User: What chemical problem does this site on an AMP-binding protein from Gammaproteobacteria pose for a 63-residue minibinder?

Target, possibly a single domain: DAIALCLGDQSISYAELNRQANRLAHHLIGQGIGPEVLVGVAVERSFDMVVSLLAVLKAGGAYVPLDPQYPRERLLHMLEDSGVRLVLTQSHVAMPLPEGMATVDLADALLALCPESDPQVTVFPQNLA

Starting binder: SESPRPALFVRLARALGYEDDPEARKELIELKREARKAKSLKDVLRIYSSYLKRFGIEVKLDN

Folding the sequences together gives this model.
């Protein structure tokens, strides 16, 4: 299993990165994410940031990074104006969101139950690991 | 089609217009265009490698 990413002392292999991205992608597809859909990502710099990026792309969507430290009105206007339909976040990251905005918490234990296979509707082929 | 939506990249550019770093905005739009053509996970990581490096994340492309 070749190493795909390094962050400080930590590393993750291509195989593990693909498995985590596939699990999240399947969840996103079940939430209605697909081609041409914008997904906001309010995730700390970590391997989860890359997992989120890959999962959005695997579902066919477009990645929109969100900085939770931006002023509340800027974040709300951005989300309302852009057509972002869902925001990926972590429970410890406070993110002001428009009423009714769908969210997915990356720490949700239910993600571990999602399939690890490449999604049937995917924008790019399977990992070459 | 019944009601064509604004092009994806127009909507993406609008969403990214709130990013403080204008080079990051331009870069992310171009990266999405390239990512549409990607054939593998490694391709996607190669495409995004410079962007990820800004967050301390190093991409390893060697096998």

Advisor: The binder must cover nonpolar side chains while satisfying the charges and exposed backbone around them. All structures and binding outcomes here are computed, and none has been measured. Each step edits the parent, the best binder so far.

User: Tell me if P4->R, I57->F and K60->I compromise binding.

Advisor: They don't; predicted binding strengthens, making this the parent. Binder F57 keeps target V50 and trades L5 for L7, S46 and F47, plausibly covering more surface. Binder I60 retains the backbone pairing with target A4, while binder R4 makes no lasting contact. No edit alone can claim the gain.

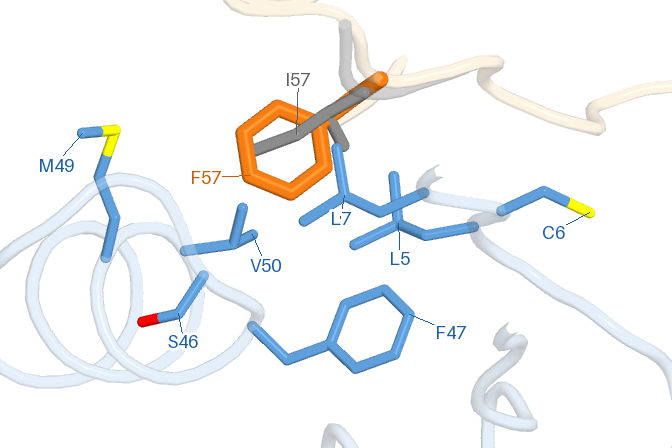
Binder I57->F, old side chain gray and new orange, with target L5, L7, S46, F47 and V50 in blue. Here and below, any dashes link polar atoms that lie close in one sampled model; the text counts only contacts that most of the models share.

User: Does the S1->G, D20->K and Y48->Q variant lose or gain affinity?

Advisor: It loses much predicted affinity, and the binder shifts. Binder position 20 forfeits its salt bridge to target R74, which lysine may repel. Position 48 exchanges packing against target L53 and L57 for a hydrogen bond to Y63. The binder's first residue stays unengaged.

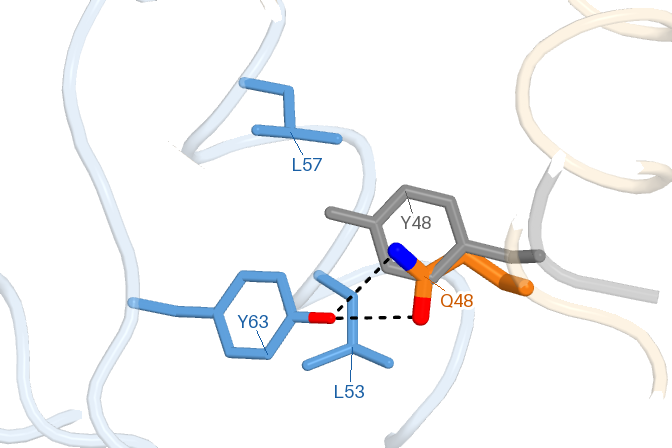
Binder Y48->Q with target L53, L57 and Y63.

User: Do R36->L and F57->W bring stronger binding than the parent's?

Advisor: No, modelled binding weakens. Binder L36 reaches target F124 but cannot keep the salt bridge to E36. Binder W57 touches more residues, yet its neighbors L52 and F55 leave target V50 and M49, which suggests crowding.

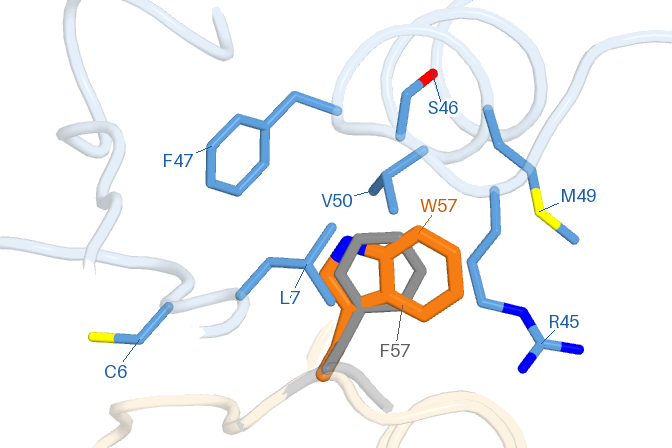
Binder F57->W with target L7, R45, F47, M49 and V50.

User: Tell me if A38->F and L61->E compromise binding.

Advisor: Yes, severely, in the prediction. Binder A38 rests against target F124, whereas phenylalanine only grazes P125, perhaps for lack of room. Binder position 61 loses its light touch on target Y14. The whole binder moves, giving up packing against target M78 and P65.

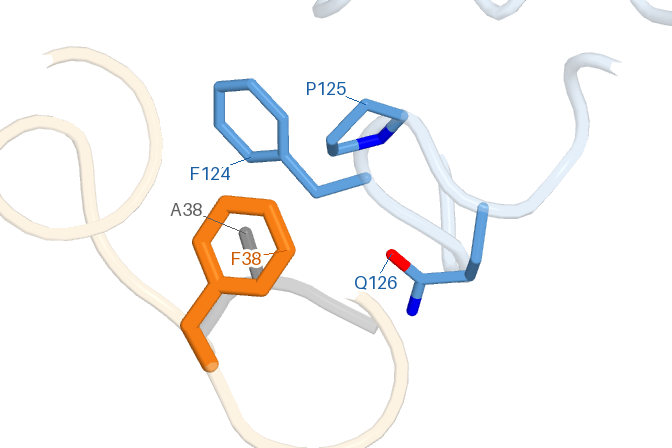
Binder A38->F with target F124, P125 and Q126.

User: Is affinity lost or gained with L8->D, R14->N and F55->L?

Advisor: Neither, as modelled, so the parent stays. Binder positions 8 and 14 let go of target E36 and D81. Binder L55 keeps a backbone hydrogen bond to target R45 without the ring's packing against R45 and M49. The contacts don't explain why these losses are tolerated.

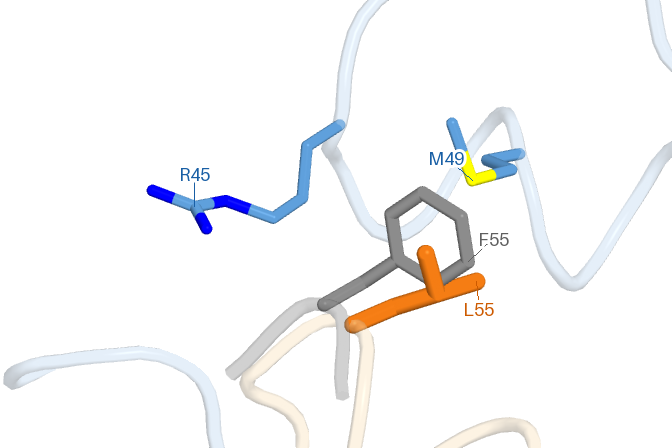
Binder F55->L with target R45 and M49.

User: Do S3->A and K32->E bring stronger binding?

Advisor: Yes, stronger binding is predicted, and both carry forward. Binder K32 hydrogen-bonds to the backbone of target G61; glutamate instead bonds to the backbone of Y63 and lies against that residue and A62. A carboxylate can accept a bond from a backbone NH, which may suit this spot. Binder position 3 stays off the interface, though its effect isn't separated.

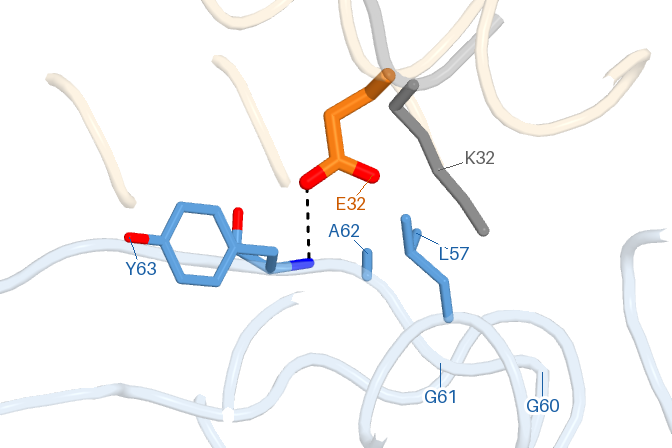
Binder K32->E with target G61, A62 and Y63.

User: Tell me if F55->K and D62->N compromise binding.

Advisor: No, predicted binding is intact but no better, so neither is kept. Binder K55 loses target R45 but still meets M49, presumably through its hydrocarbon stem. Binder position 62 has no stable partner either way.

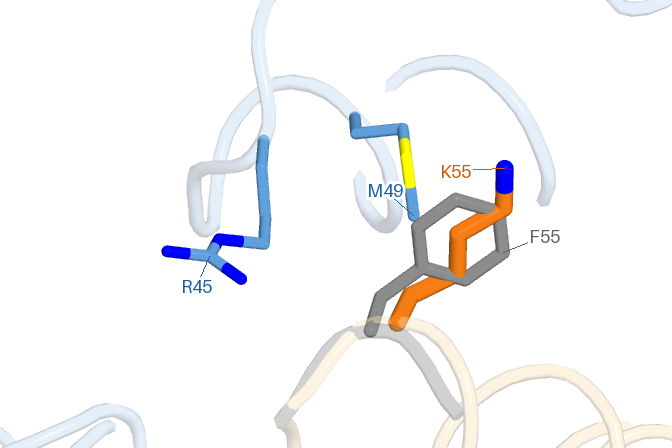
Binder F55->K with target R45 and M49.

User: Does the A38->V, L45->F and Y51->R variant lose or gain affinity?

Advisor: It loses heavily in the prediction. In the parent, binder L45 lies against target Y14, while the other two positions skim target V123, F124, Y63 and P65. Extra bulk or charge may fit badly, but the variant cannot be placed reliably, so contacts offer no explanation.

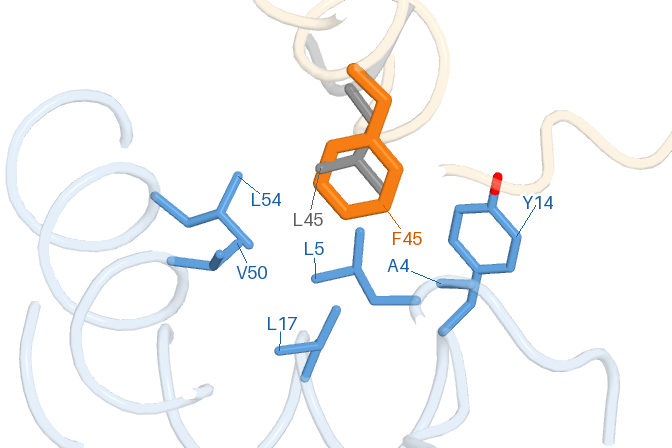
Binder L45->F with target L5, Y14, L17 and L54.

User: Do L8->M, R36->P and F55->M strengthen binding?

Advisor: No, computed binding weakens. Binder R36 now hydrogen-bonds to the backbone of target G60 and G61; proline cannot, and may also strain its helix. Binder M8 adds target A62, while binder M55 keeps its packing but loses the hydrogen bond to target R45.

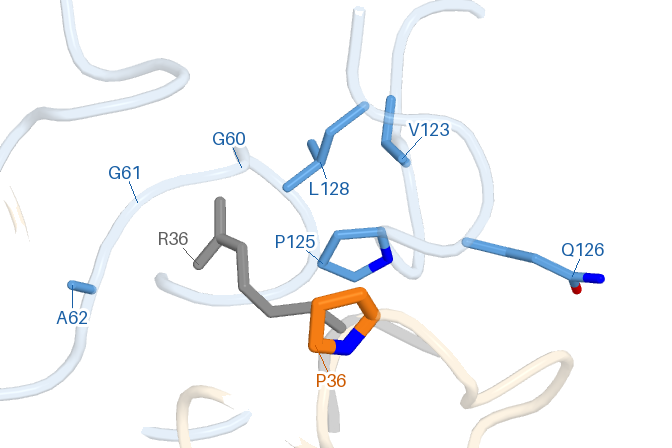
Binder R36->P with target G60, G61 and P125.

User: Tell me if L41->F, Y48->Q and F55->Y compromise binding.

Advisor: Yes, predicted binding falls sharply. Binder F41 adds target L17 and K58, binder Q48 leaves target L53 for L57 and Y63, and binder Y55 stops packing against target R45. Both variants containing Q48 fare very poorly, hinting that the ring matters, though neither isolates it.

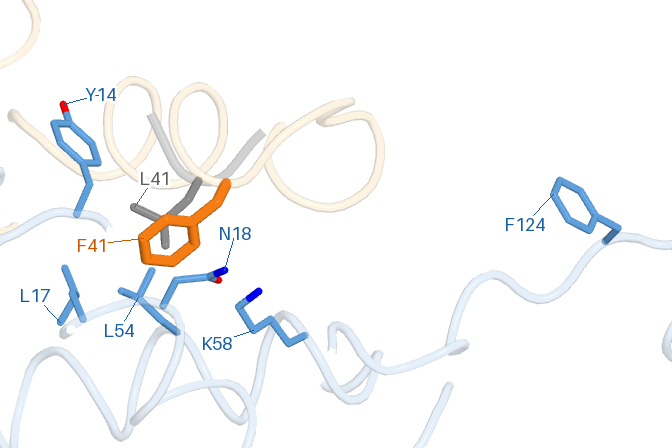
Binder L41->F with target Y14, L17, N18, L54 and K58.

User: Is affinity lost or gained with L8->F and L16->Q?

Advisor: Modelled affinity is lost. Binder F8 adds target A62, and binder Q16 replaces faint contact with target V64 and P65 with a hydrogen bond to the Y63 backbone. The cost may lie with binder Y18, which disengages from target P65, L66 and Y70.

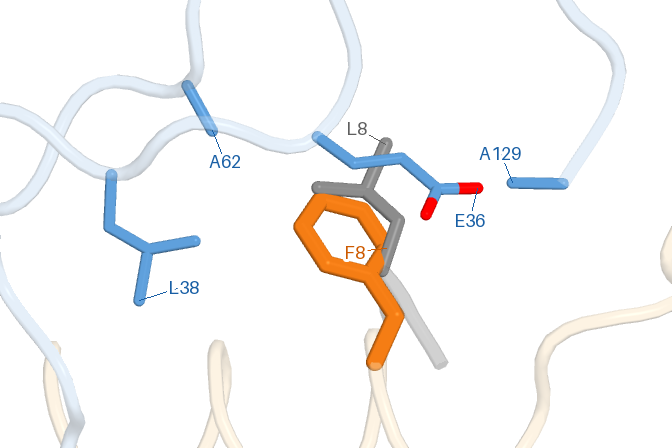
Binder L8->F with target E36, L38 and A62.

User: Do E19->M and F55->K bring stronger binding?

Advisor: Yes, computed binding strengthens, giving a new parent. Binder position 19 gives up its hydrogen bond to target Y70 and merely brushes it, while the backbone of binder D20 gains one. Binder K55 again keeps only target M49. Since K55 came with no gain alongside N62, M19 is the likelier contributor, although it isn't tested alone.

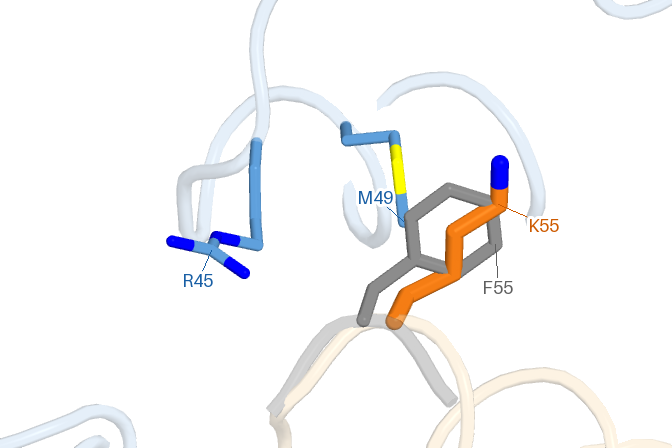
Binder F55->K beside target R45 and M49.

User: Tell me if K42->M and Y51->N compromise binding.

Advisor: No, expected binding is about the same, and the parent stands. Methionine lies against target Y14 as lysine does, suggesting that a hydrocarbon chain suffices. Binder N51 loses the hydrogen bond and packing with target Y63 at no evident net cost.

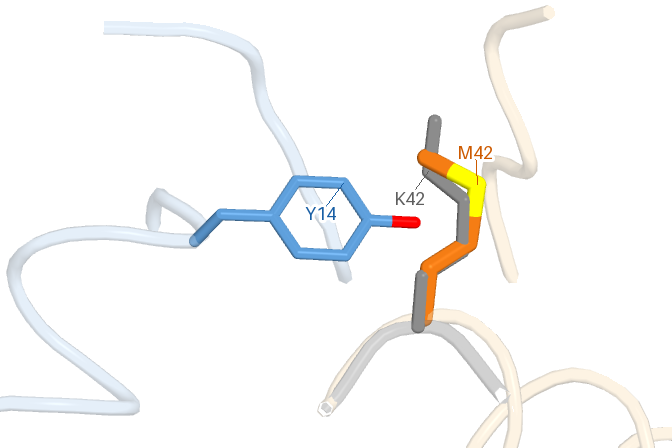
Binder K42->M with target Y14.

User: Does the R5->Y, D20->S and F57->I variant lose or gain affinity?

Advisor: Neither is predicted, so the parent remains. Binder S20 loses the salt bridge to target R74, and binder I57 covers less than the ring does. New packing may compensate: binder Y5 settles against target E36 and L128, and binder L45 against target L5 and L54.

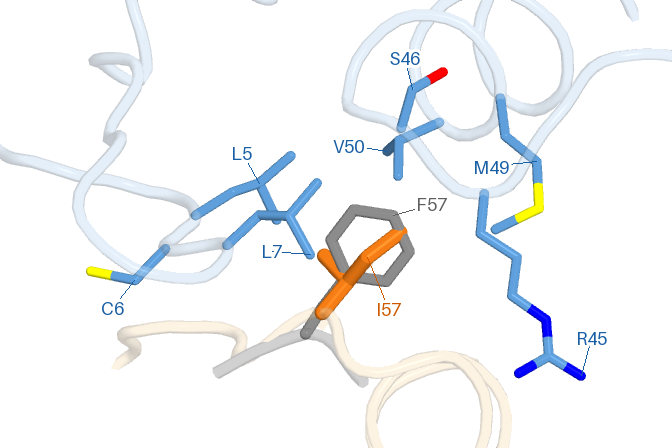
Binder F57->I with target L5, L7, S46 and V50.

User: Do A15->T, Y18->M and K55->R strengthen binding?

Advisor: No, predicted binding weakens. Binder Y18 hydrogen-bonds to the backbone of target P65 and D67 and nestles among L66, Y70, R74, L75 and M78. Methionine, lacking ring and hydroxyl, keeps only the M78 packing and a backbone bond to R74, a plausible cause. Binder T15 adds target S82, while binder R55 only skims target L7, R45 and M49.

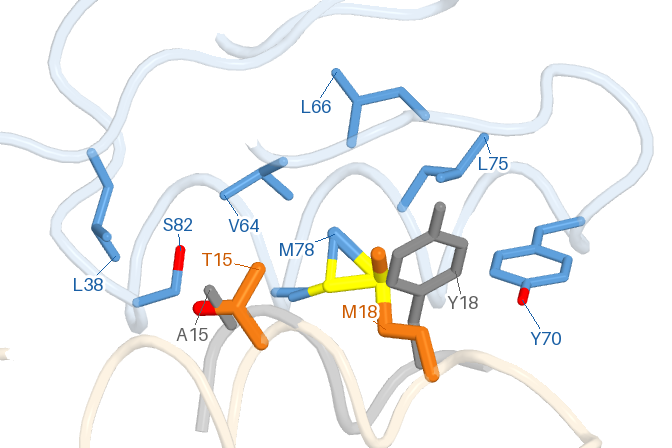
Binder Y18->M and A15->T with target V64, L66, Y70, M78 and S82.

User: Tell me if L16->D and I60->M compromise binding.

Advisor: Yes, modelled binding suffers greatly. Binder L16 lightly touches target V64 and P65, nonpolar surroundings that probably disfavor a charge. Aspartate grazes target R74 instead, and binder A15 loses target V64. Binder M60 preserves the strand pairing and adds target C6, so it seems the less likely cause.

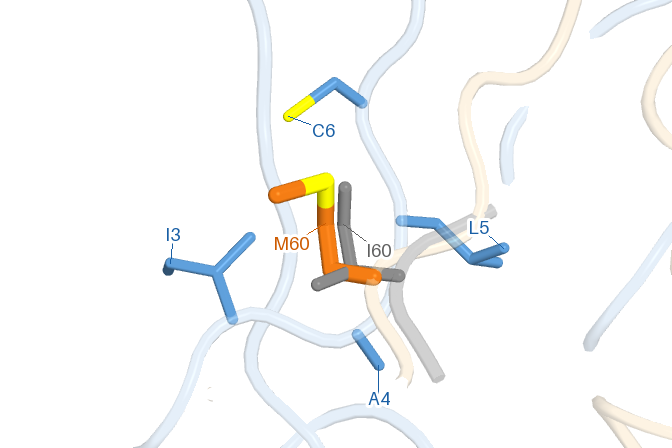
Binder I60->M with target I3, A4 and C6.

User: Which design is best overall, and what does this target want?

Advisor: The best carries S3->A, P4->R, E19->M, K32->E, F55->K, I57->F and K60->I, and is predicted to bind far better than the start.

Final binder: SEARRPALFVRLARALGYMDDPEARKELIELEREARKAKSLKDVLRIYSSYLKRKGFEVILDN

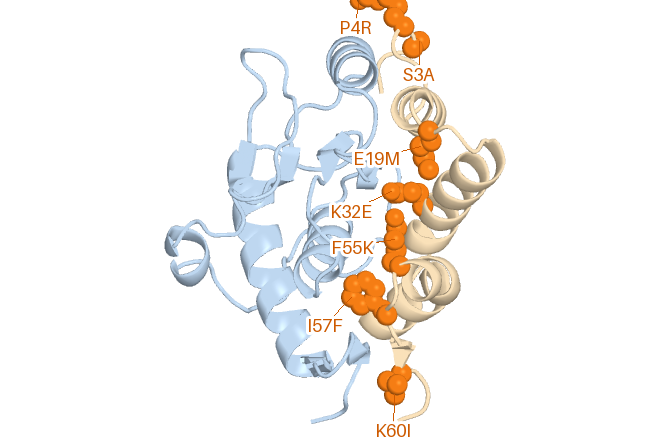
The final complex, target pale blue and binder pale orange, with side chains changed from the start as orange spheres.

The predictions favor tyrosine at binder position 18, offering a ring and hydroxyl to the pocket around target L66 and M78. They also favor binder E32 and R36 bonding to the target backbone at G60, G61 and Y63, and binder residues 58 to 60 pairing with the target strand at A4 and C6.

Nonpolar cover comes from binder L41, L45, Y48 and F57, with isoleucine a possible alternative at 57. Binder positions 42 and 55 appear more forgiving.

The predictions disfavor binder variants with aspartate at 16, glutamine at 48, tryptophan at 57, extra bulk at 38, or replacements for Y18 or R36. Because the edits come in groups, each of these preferences is an inference.